# Designing a minibinder against a tRNA-guanine transglycosylase-like protein

A surface that mixes oily side chains with charged ones poses an awkward problem: a binder must cover the former without leaving the latter cut off from water and short of partners. Such was the site on this target, a bacterial tRNA-guanine(15) transglycosylase-like domain-containing protein, where leucines, isoleucines and tyrosines lay among arginines, lysines and glutamates.

Target sequence: MFSFKLLAKDKPRHLLGIGEIVDIFEVVKRGIDLFDCVLPTRLARTGRLFSKKAERFRIHIRNEQYTNDPRPIENECECYTCRNFSRAYLRHLLMAKKLLAIQLASIHNLYFLESLMRRIRTAIKEKGLAELKKEWFSTT

Starting binder, 70 residues: DDALNRMLIKAMKIERRFLKAVAGVDDDDDDDVYDKLDSTLTLGLYDDTLYVKIVTKKAPLSFSFNKNDQ

Structure prediction before any mutation:
């Protein structure tokens, strides 16, 4: 595993071993600007894609329910993958073990994570973090 | 954010070329490259610069680029 370790405010900061979306809220709250990005790409390799509405904020694209699903991974997501490809197409590529599938999934997961980090930073500045957490963790 | 998309796409294109070169396969033979190479990809974004590190058993590759780079 590769990671940057930082001790000063003027350098990138990150935390090894982040495993869940809830951990993102804590690291941004503590002023950490950068993550060890192994998690998003490790998840992508196994077909796990971030989705706000899904259980544990992940869908498993290999699941049979997505075989003919024409929707993007995440509705209203502006990442390259969501703008250009369906769940069904990505599932097909992943089941065929194409490197392209892993790369498209990684683009989505990283874009999703950065977008969430931006929302959390804004919420901290506007003293709305508790409301944002409720939005993410109190709905099904 | 089109800039984030551009940086991520560029990083993935470089990774794809690197992994296929290390594995000795052409662009049309895309199967199992990740698993065969046992590679790790680490990405970090700081101050509009994307940092990338790719580690395989044979070789590491590290690079970075700014959102304004072409």
């Amino acid at each position: 595993m590769f990671s940057f370790k930082l001790l000063a405010k003027d350098k990138p900061r990150h935390l090894l071993g982040i495993g869940e979306i809830v951990d993102i809220f804590e690291v941004v709250k503590r002023g950490i600007d950068l993550f060890d990005c192994v998690l998003p790409t490790r998840l992508a390799r196994t077909g796990r894609l971030f989705s706000k509405k899904a259980e544990r904020f992940r869908i498993h694209i290999r699941n049979e329910q997505y075989t003919n699903d024409p929707r993007p991974i995440e509705n209203e997501c502006e990442c390259y993958t969501c703008r250009n490809f369906s769940r069904a197409y990505l599932r097909h590529l992943l089941m065929a073990k194409k490197l392209l599938a892993i790369q498209l999934a990684s683009i989505h997961n990283l874009y999703f994570l950065e977008s969430l980090m931006r929302r959390i930073r804004t919420a901290i500045k506007e003293k709305g973090l508790a409301e944002l957490k409720k939005e993410w963790f109190s709905t099904t | 954010d089109d800039a984030l998309n551009r940086m991520l796409i560029k990083a993935m294109k470089i990774e794809r070329r690197f992994l296929k070169a290390v594995a000795g396969v052409d662009d049309d033979d895309d199967d199992d490259v990740y698993d065969k190479l046992d590679s790790t990809l680490t990405l970090g974004l700081y101050d509009d610069t994307l940092y990338v590190k790719i580690v395989t058993k044979k070789a590491p590759l590290s690079f970075s680029f700014n959102k304004n780079d072409q």

Nothing was tested at the bench; all structures and binding effects came from computation. A script chose the edits, and each mutant was compared with the parent sequence, meaning the best design up to that point. Edited residues always belong to the binder, and the partners they touch belong to the target.

## Mutant 1

The edits were Asn5 to Ser, Leu19 to Glu and Asp30 to Gln. Asn5, in the first helix, hydrogen-bonded to the target backbone at Glu78 and Tyr80 and lay against Cys79, Tyr80 and Tyr111. Leu19 had no consistent partner, and Asp30 grazed Lys97 and Leu99.

Predicted affinity fell far below the parent's, and no reliable pose emerged. Serine may have been too short to replace asparagine's hydrogen bonds, though the other edits could have contributed.

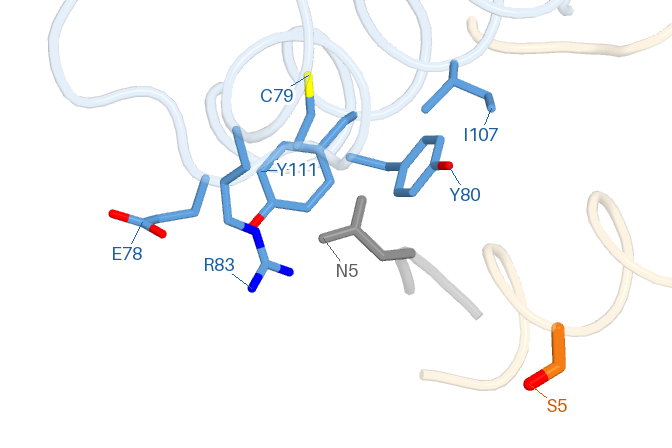
Asn5 to Ser, overlaid on the parent's pose near target Glu78, Cys79 and Tyr80, with the old side chain gray, the new one orange and target residues blue. Here and below, any dashes link polar atoms that lie close in one sampled model; some don't hold up in repeat predictions, and the text doesn't count them.

## Mutant 2

Leu8 became Met, and Asp32 became Asn. Leu8 sat against the target's Ile107, Leu110 and Tyr111, while Asp32, in a loop, only brushed Lys97.

The pair was predicted to hurt binding badly, leaving the binder's placement uncertain. Flexible methionine may have filled that hydrophobic patch less well than leucine.

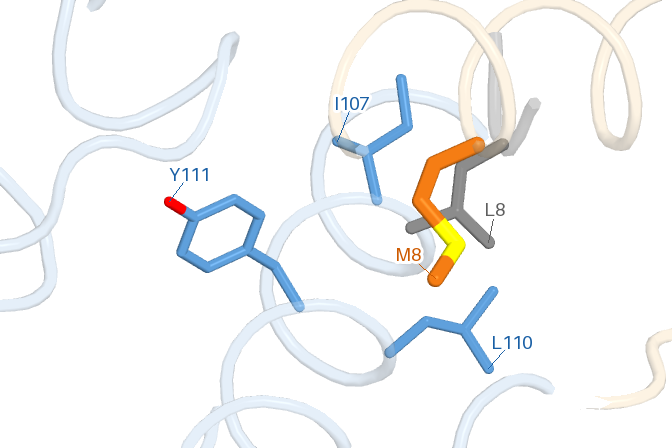
Leu8 to Met beside target Ile107, Leu110 and Tyr111.

## Mutant 3

This mutant combined Leu4 to Phe with Asn5 to Ile. Leu4 rested on the target's Tyr111 and Glu114, and Asn5 bonded to the backbone of Glu78 and Tyr80.

With these edits made, the modelled interaction was severely undermined, and no pose could be trusted. Isoleucine's side chain cannot hydrogen-bond, which again suggested a polar role for position 5.

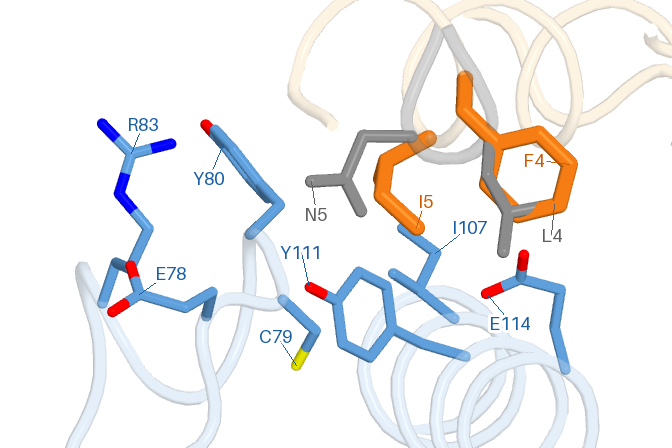
Asn5 to Ile and Leu4 to Phe near target Glu78, Tyr80, Tyr111 and Glu114.

## Mutant 4

The edits were Ile9 to Val, Thr40 to Glu and Leu45 to Phe. Ile9 touched the target's Tyr80; on the binder's first strand, Thr40 touched Val38 and Leu45 touched Glu114.

In silico, affinity improved, and this became the parent sequence. All three positions kept their partners, and Glu40 added a salt bridge to the target's Arg42. The backbone of binder Ser39 also gained a hydrogen bond to target Arg45. Placing an acid beside an arginine plausibly helped, though no edit was tested alone.

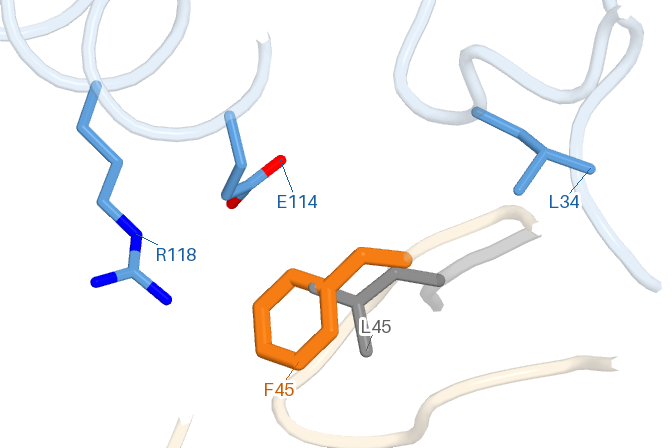
Leu45 to Phe near target Leu34, Glu114 and Arg118.

## Mutant 5

Asp31 became His, and Asn68 became Lys. Asp31, in the loop, formed a salt bridge with the target's Lys98; Asn68 had no lasting contact.

The edits helped predicted binding and were carried forward. His31 gave up the salt bridge but lay against Lys97, Lys98 and Ile102, and took over a backbone hydrogen bond to Lys97 from binder Asp32. Binder Asp29 gained a backbone bond to target Leu99, while Lys68 remained unengaged. A better-seated loop may have outweighed the lost charge pair.

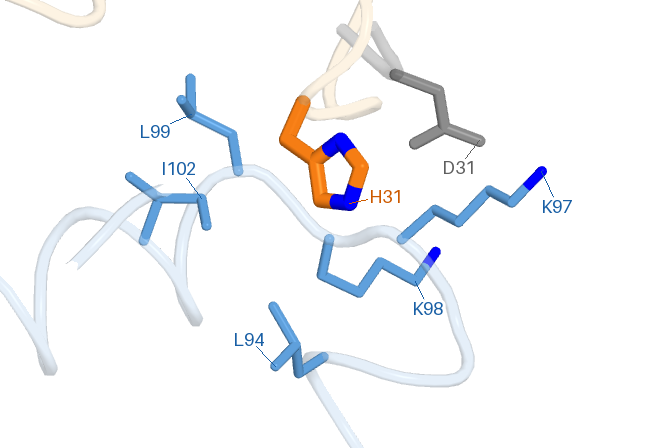
Asp31 to His near target Lys97, Lys98 and Ile102, with the old binder overlaid on the new pose.

## Mutant 6

Next came Arg16 to Leu, Leu43 to Phe and Tyr51 to Val. Arg16 leaned on the target's Leu99, Leu43 on Leu110, and Tyr51 on Phe2 and Leu7.

The computed interaction was greatly weakened. Leu16 only skimmed Leu99 and Gln103, Val51 met Phe4 instead, and binder Glu15 lost its hydrogen bond to target Gln103. Phe43 kept Leu110 and added Thr41 and a backbone bond to Cys37. The shorter side chains at 16 and 51 may have cost more than that repaid.

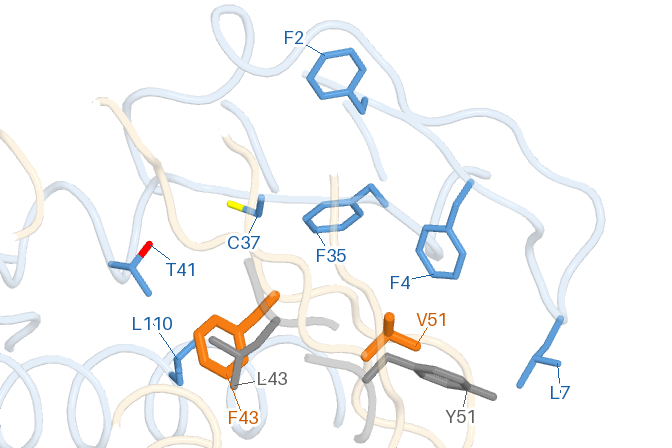
Leu43 to Phe and Tyr51 to Val among target Phe2, Phe4, Leu7, Thr41 and Leu110.

## Mutant 7

Leu8 became Ile, and Asp29 became Glu. Leu8 covered the target's Ile107, Leu110 and Tyr111, and Asp29 shared a backbone hydrogen bond with Leu99.

Predicted affinity declined sharply from the parent's. Ile8 kept the same neighbours, and Glu29 traded its backbone bond for a salt bridge to Lys98. These contacts did not explain so large a drop, though isoleucine's branching near the backbone suits a helix less well.

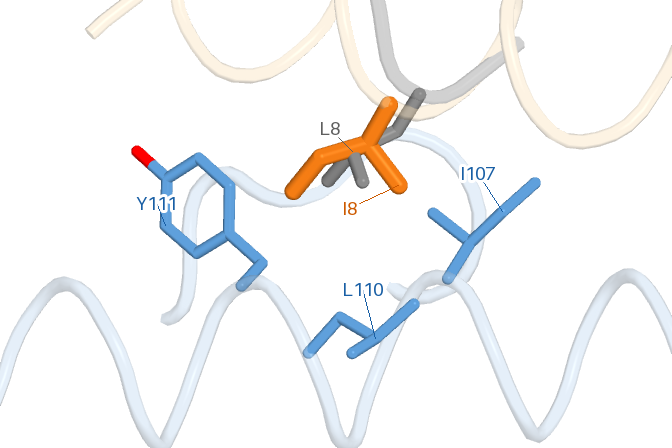
Leu8 to Ile beside target Ile107, Leu110 and Tyr111.

## Mutant 8

The edits were Asp2 to Leu, Asn5 to Phe and Lys67 to Tyr. Asp2 paired with the target's Arg83, Asn5 bonded to the backbone of Glu78 and Tyr80, and Lys67 sat near the like-charged Arg118.

In the model, these edits did heavy damage to binding, and no dependable pose remained. Neither leucine nor phenylalanine could supply the old polar bonds, which probably mattered more than removing a repulsion.

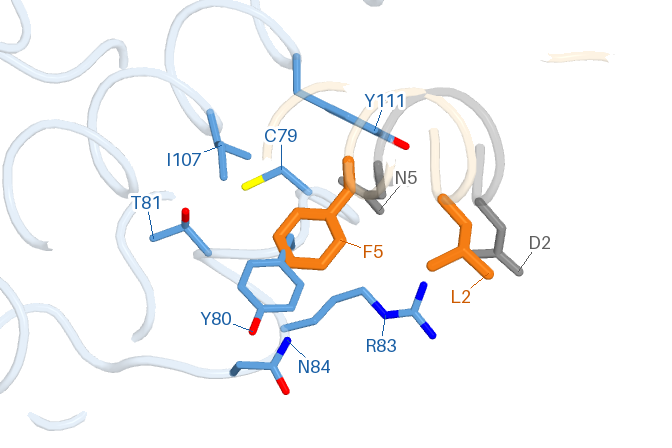
Asn5 to Phe and Asp2 to Leu, overlaid on the parent's pose near target Cys79, Tyr80 and Arg83.

## Mutant 9

This mutant carried Ser39 to Ala, Gly44 to Met and Pro60 to Thr. The backbone of Ser39 bonded to the target's Arg45, Gly44 in the first strand grazed Phe35, and Pro60 had no regular partner.

Once these edits were made, the predicted interaction was strengthened, giving a new parent sequence. Ala39 kept the backbone bond, Met44 settled against Cys37, and Thr60 stayed free. Binder Leu19 now reached target Leu99, and binder Asp30 paired with target Lys98, although binder Leu8 lost target Tyr111. Adding a hydrophobic side chain where glycine had none was one likely contribution.

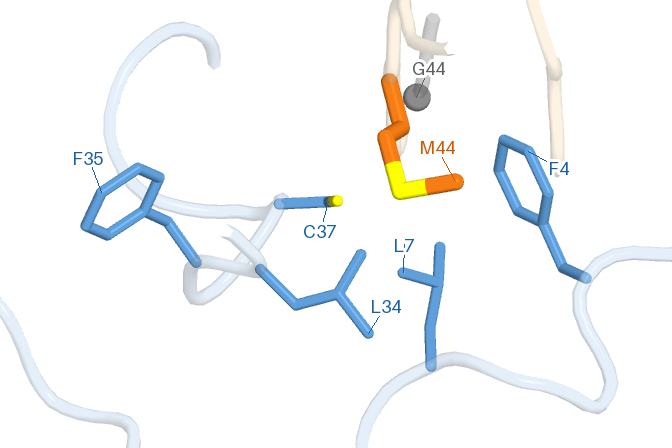
Gly44 to Met near target Phe4, Phe35 and Cys37.

## Mutant 10

Leu41 became Gln, and Leu43 became Lys. Both strand leucines lay against the target's Thr41; Leu41 also bonded to it through the backbone, and Leu43 reached Leu110.

Computed affinity dropped steeply, with no credible pose. Polar side chains, one of them charged, were probably costly to bury on this face.

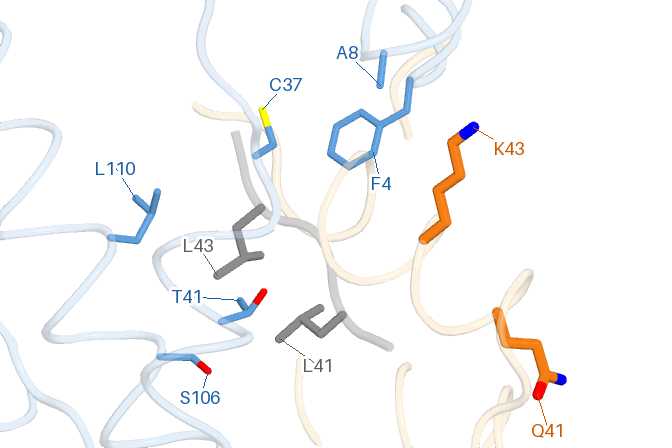
Leu43 to Lys and Leu41 to Gln, overlaid on the parent's pose near target Cys37, Thr41 and Leu110.

## Mutant 11

The edits were Glu15 to Lys and Asp30 to His. Glu15, in the first helix, hydrogen-bonded to the target's Gln103, while Asp30 paired with Lys98 and touched Leu99.

The changes were predicted to hurt binding considerably. The pose shifted, Lys15 found no stable partner, and His30 merely brushed Ala96 through Leu99. Losing both acids may have been unfavorable beside this lysine-bearing stretch.

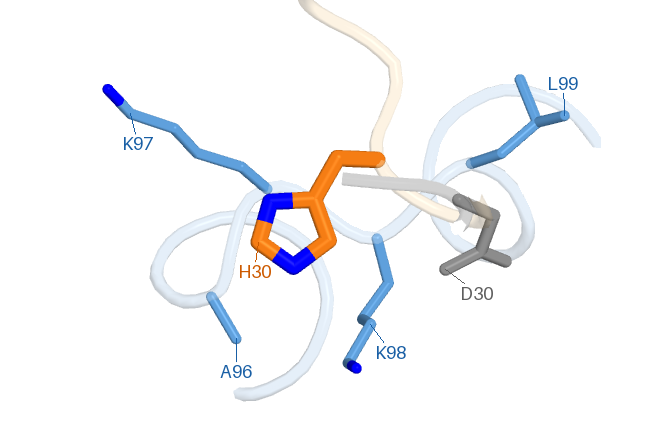
Asp30 to His beside target Ala96, Lys97, Lys98 and Leu99.

## Mutant 12

Met12 became Gln, and Thr42 became Leu. Met12 lay against the target's Gln103 and Ile107, with a backbone bond to the former. Thr42 touched Phe4, Cys37 and Val38.

With both in place, the modelled interaction was much weaker. Gln12 retained the old contacts, but Leu42 kept only Val38. A polar amide beside Ile107, or a poorer fit on the strand, could have been responsible.

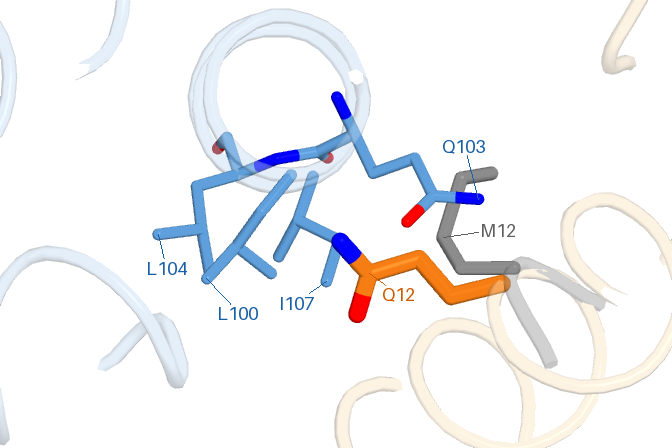
Met12 to Gln near target Gln103 and Ile107.

## Mutant 13

Here Glu15 became Asp, and Lys53 became Gln. Glu15 bonded to the target's Gln103, and Lys53, on the second strand, rested on Phe4.

In silico, affinity fell well below the parent's. The binder moved, and neither new residue held a contact. Aspartate kept the charge yet, like lysine, lost the bond, suggesting that position 15 needed both glutamate's reach and its chemistry.

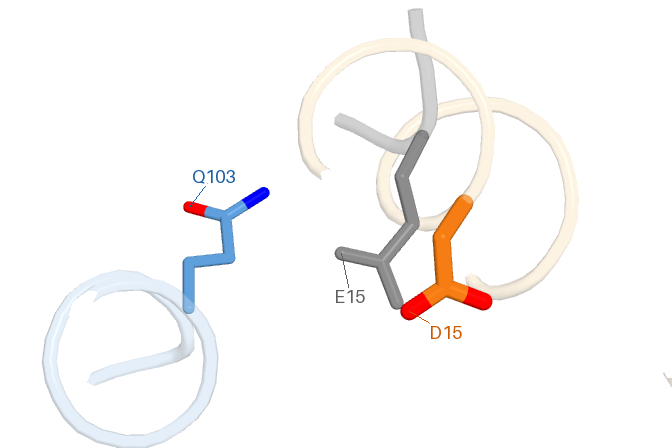
Glu15 to Asp near target Gln103.

## Mutant 14

The edits were Leu8 to Phe, Ala39 to Asp and Lys53 to Glu. Leu8 touched the target's Ile107 and Leu110, the backbone of Ala39 bonded to Arg45, and Lys53 touched Phe4.

Predicted binding suffered greatly. Phe8 added Tyr111 and Asp39 formed a salt bridge with Arg45, but Glu53 lost Phe4. The pose shifted, and binder Glu15 and Arg16 lost their hydrogen bonds to target Gln103. The local gains apparently came at the expense of the overall fit.

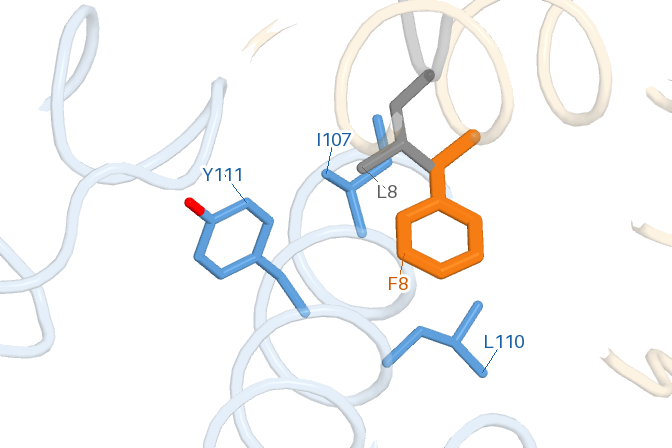
Leu8 to Phe beside target Ile107, Leu110 and Tyr111.

## Mutant 15

Ala39 became Glu, and Glu40 became Gln. Ala39 held its backbone bond to the target's Arg45, and Glu40 its salt bridge to Arg42.

These edits substantially undermined the computed interaction. Glu39 hardly reached Arg45, and Gln40 had no steady partner. Net charge was unchanged, so the acid's exact placement seemed to matter.

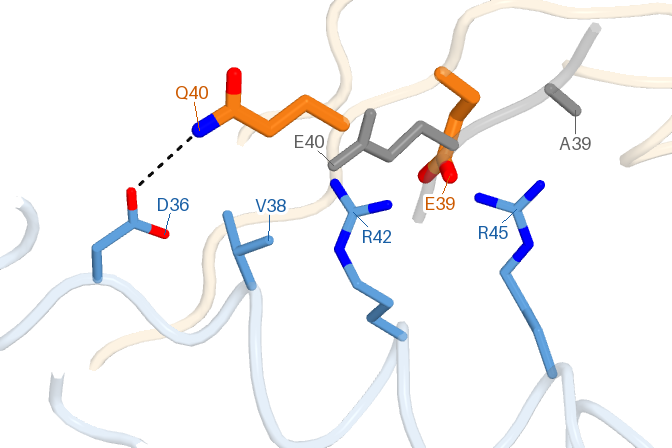
Glu40 to Gln and Ala39 to Glu near target Arg42 and Arg45.

## Mutant 16

This mutant paired Tyr34 to Arg with Phe45 to Asp. Tyr34, in the second helix, nestled against the target's Arg45, Leu99 and Ile102, and Phe45 lay on Glu114.

Modelled affinity declined a long way. In a shifted pose, Arg34 kept only Ile102 and added a hydrogen bond to Ser106. Asp45 paired with Arg118 and Arg121 but sat close to the like-charged Glu114. The new polar bonds seemed not to make up for the lost aromatic packing.

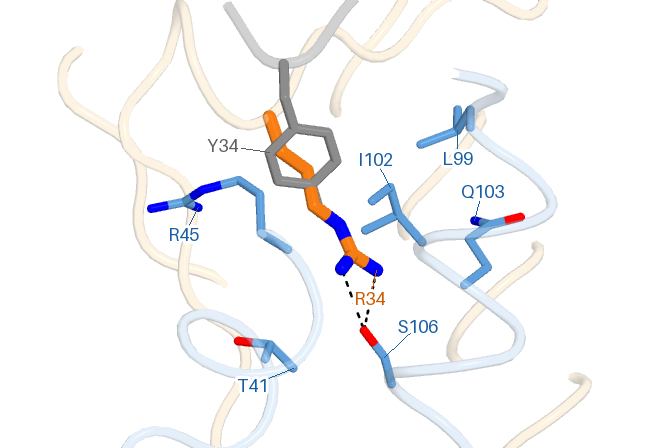
Tyr34 to Arg among target Arg45, Leu99, Ile102 and Ser106.

## Mutant 17

The edits were Ala39 to Gln, Leu50 to Phe and Lys53 to Pro. Ala39 bonded through its backbone to the target's Arg45, Leu50 skimmed Leu110, and Lys53 touched Phe4.

The combination was predicted to harm binding severely, and the pose was unresolved. Proline lacks a backbone NH and may have disrupted the strand, while position 39 perhaps preferred a small residue.

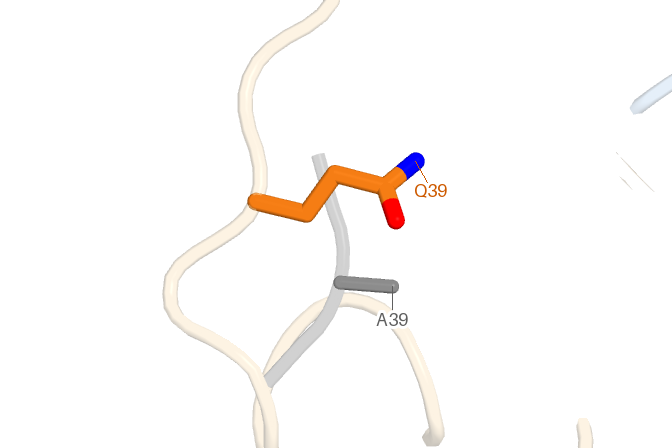
Ala39 to Gln, with no target residue near enough to be drawn.

## Mutant 18

Leu19 became Val, Tyr34 became Glu, and Leu43 became Met. Leu19 touched the target's Leu99, Tyr34 touched Arg45, Leu99 and Ile102, and Leu43 touched Thr41 and Leu110.

After these edits, the predicted interaction was far weaker. The pose moved, and although Met43 kept its partners and added Ser106, Val19 and Glu34 lost theirs. Uncovering the target's Leu99 was a plausible cause.

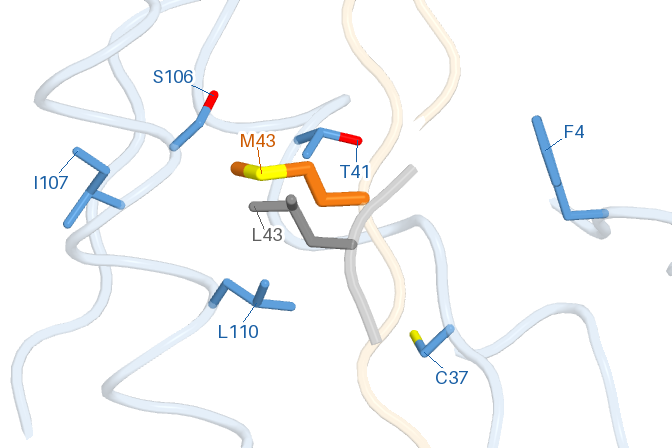
Leu43 to Met near target Thr41, Ser106 and Leu110.

## Mutant 19

The edits were Leu4 to Tyr and Leu43 to Asp. Leu4 rested on the target's Tyr111 and Glu114, and Leu43 on Thr41 and Leu110.

Computed affinity fell far short of the parent's. The binder shifted, leaving Tyr4 just grazing Leu110 and Asp43 just grazing Asp36, Cys37 and Val38. Binder Asp1 lost its salt bridge to target Arg118. A carboxylate was probably a poor match for the hydrophobic surface that Leu43 had covered.

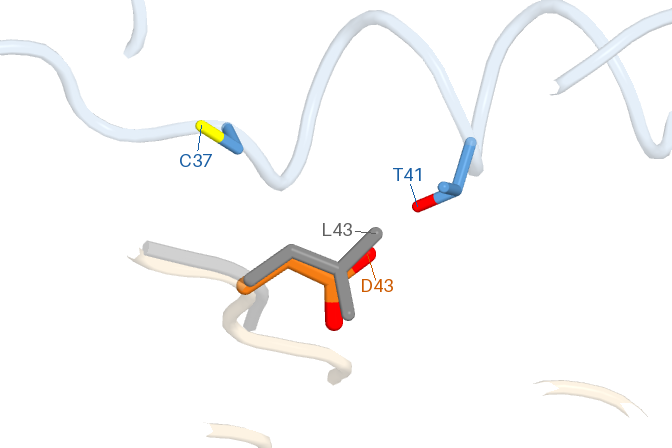
Leu43 to Asp near target Cys37 and Thr41, with the old binder overlaid on the new pose.

## What this target wants

The best design was mutant 9, which included the edits from mutants 4 and 5. It was predicted to bind far better than the starting binder, with a confidently modelled interface.

Final sequence: DDALNRMLVKAMKIERRFLKAVAGVDDDDDHDVYDKLDAELTLMFYDDTLYVKIVTKKATLSFSFNKKDQ

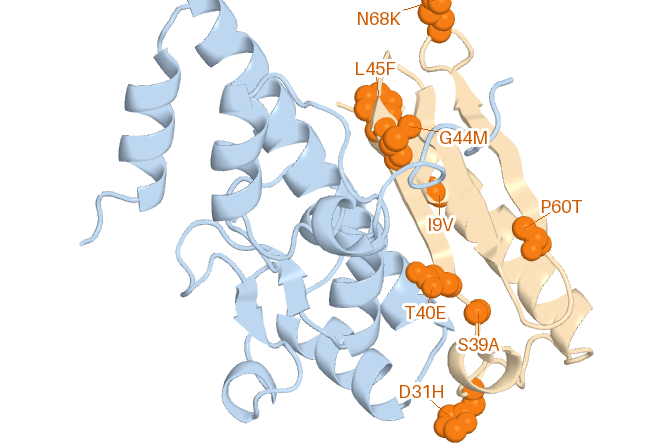
The final complex, with the target pale blue, the binder pale orange and side chains that differ from the start as orange spheres.

Because edits always came in groups, each preference is an inference. The predictions favored a hydrophobic core of binder Leu4, Leu8, Met12, Leu41 and Leu43 over the target's Thr41, Ile107, Leu110 and Tyr111. Binder Tyr34 and Leu19 covered target Leu99, and binder Met44 met target Cys37. No mutant that replaced leucine at 4, 8 or 43 improved, even with another hydrophobic residue.

Around that core, the predictions favored precisely placed polar groups: binder Asn5 for the target backbone at Glu78 and Tyr80, Glu15 and Arg16 for target Gln103, and acids at 1, 2, 30, 35 and 40 for target Arg118, Arg83, Lys98, Arg45 and Arg42, respectively. They also favored His31 in the binder's loop, a small residue at 39, Phe45 against target Glu114 and Lys53 against target Phe4.

The changes to avoid, on these predictions, were putting charge at binder position 43, replacing the ring at 34 with a charged side chain, removing the amide at 5, and buying a new salt bridge at the cost of the existing fit.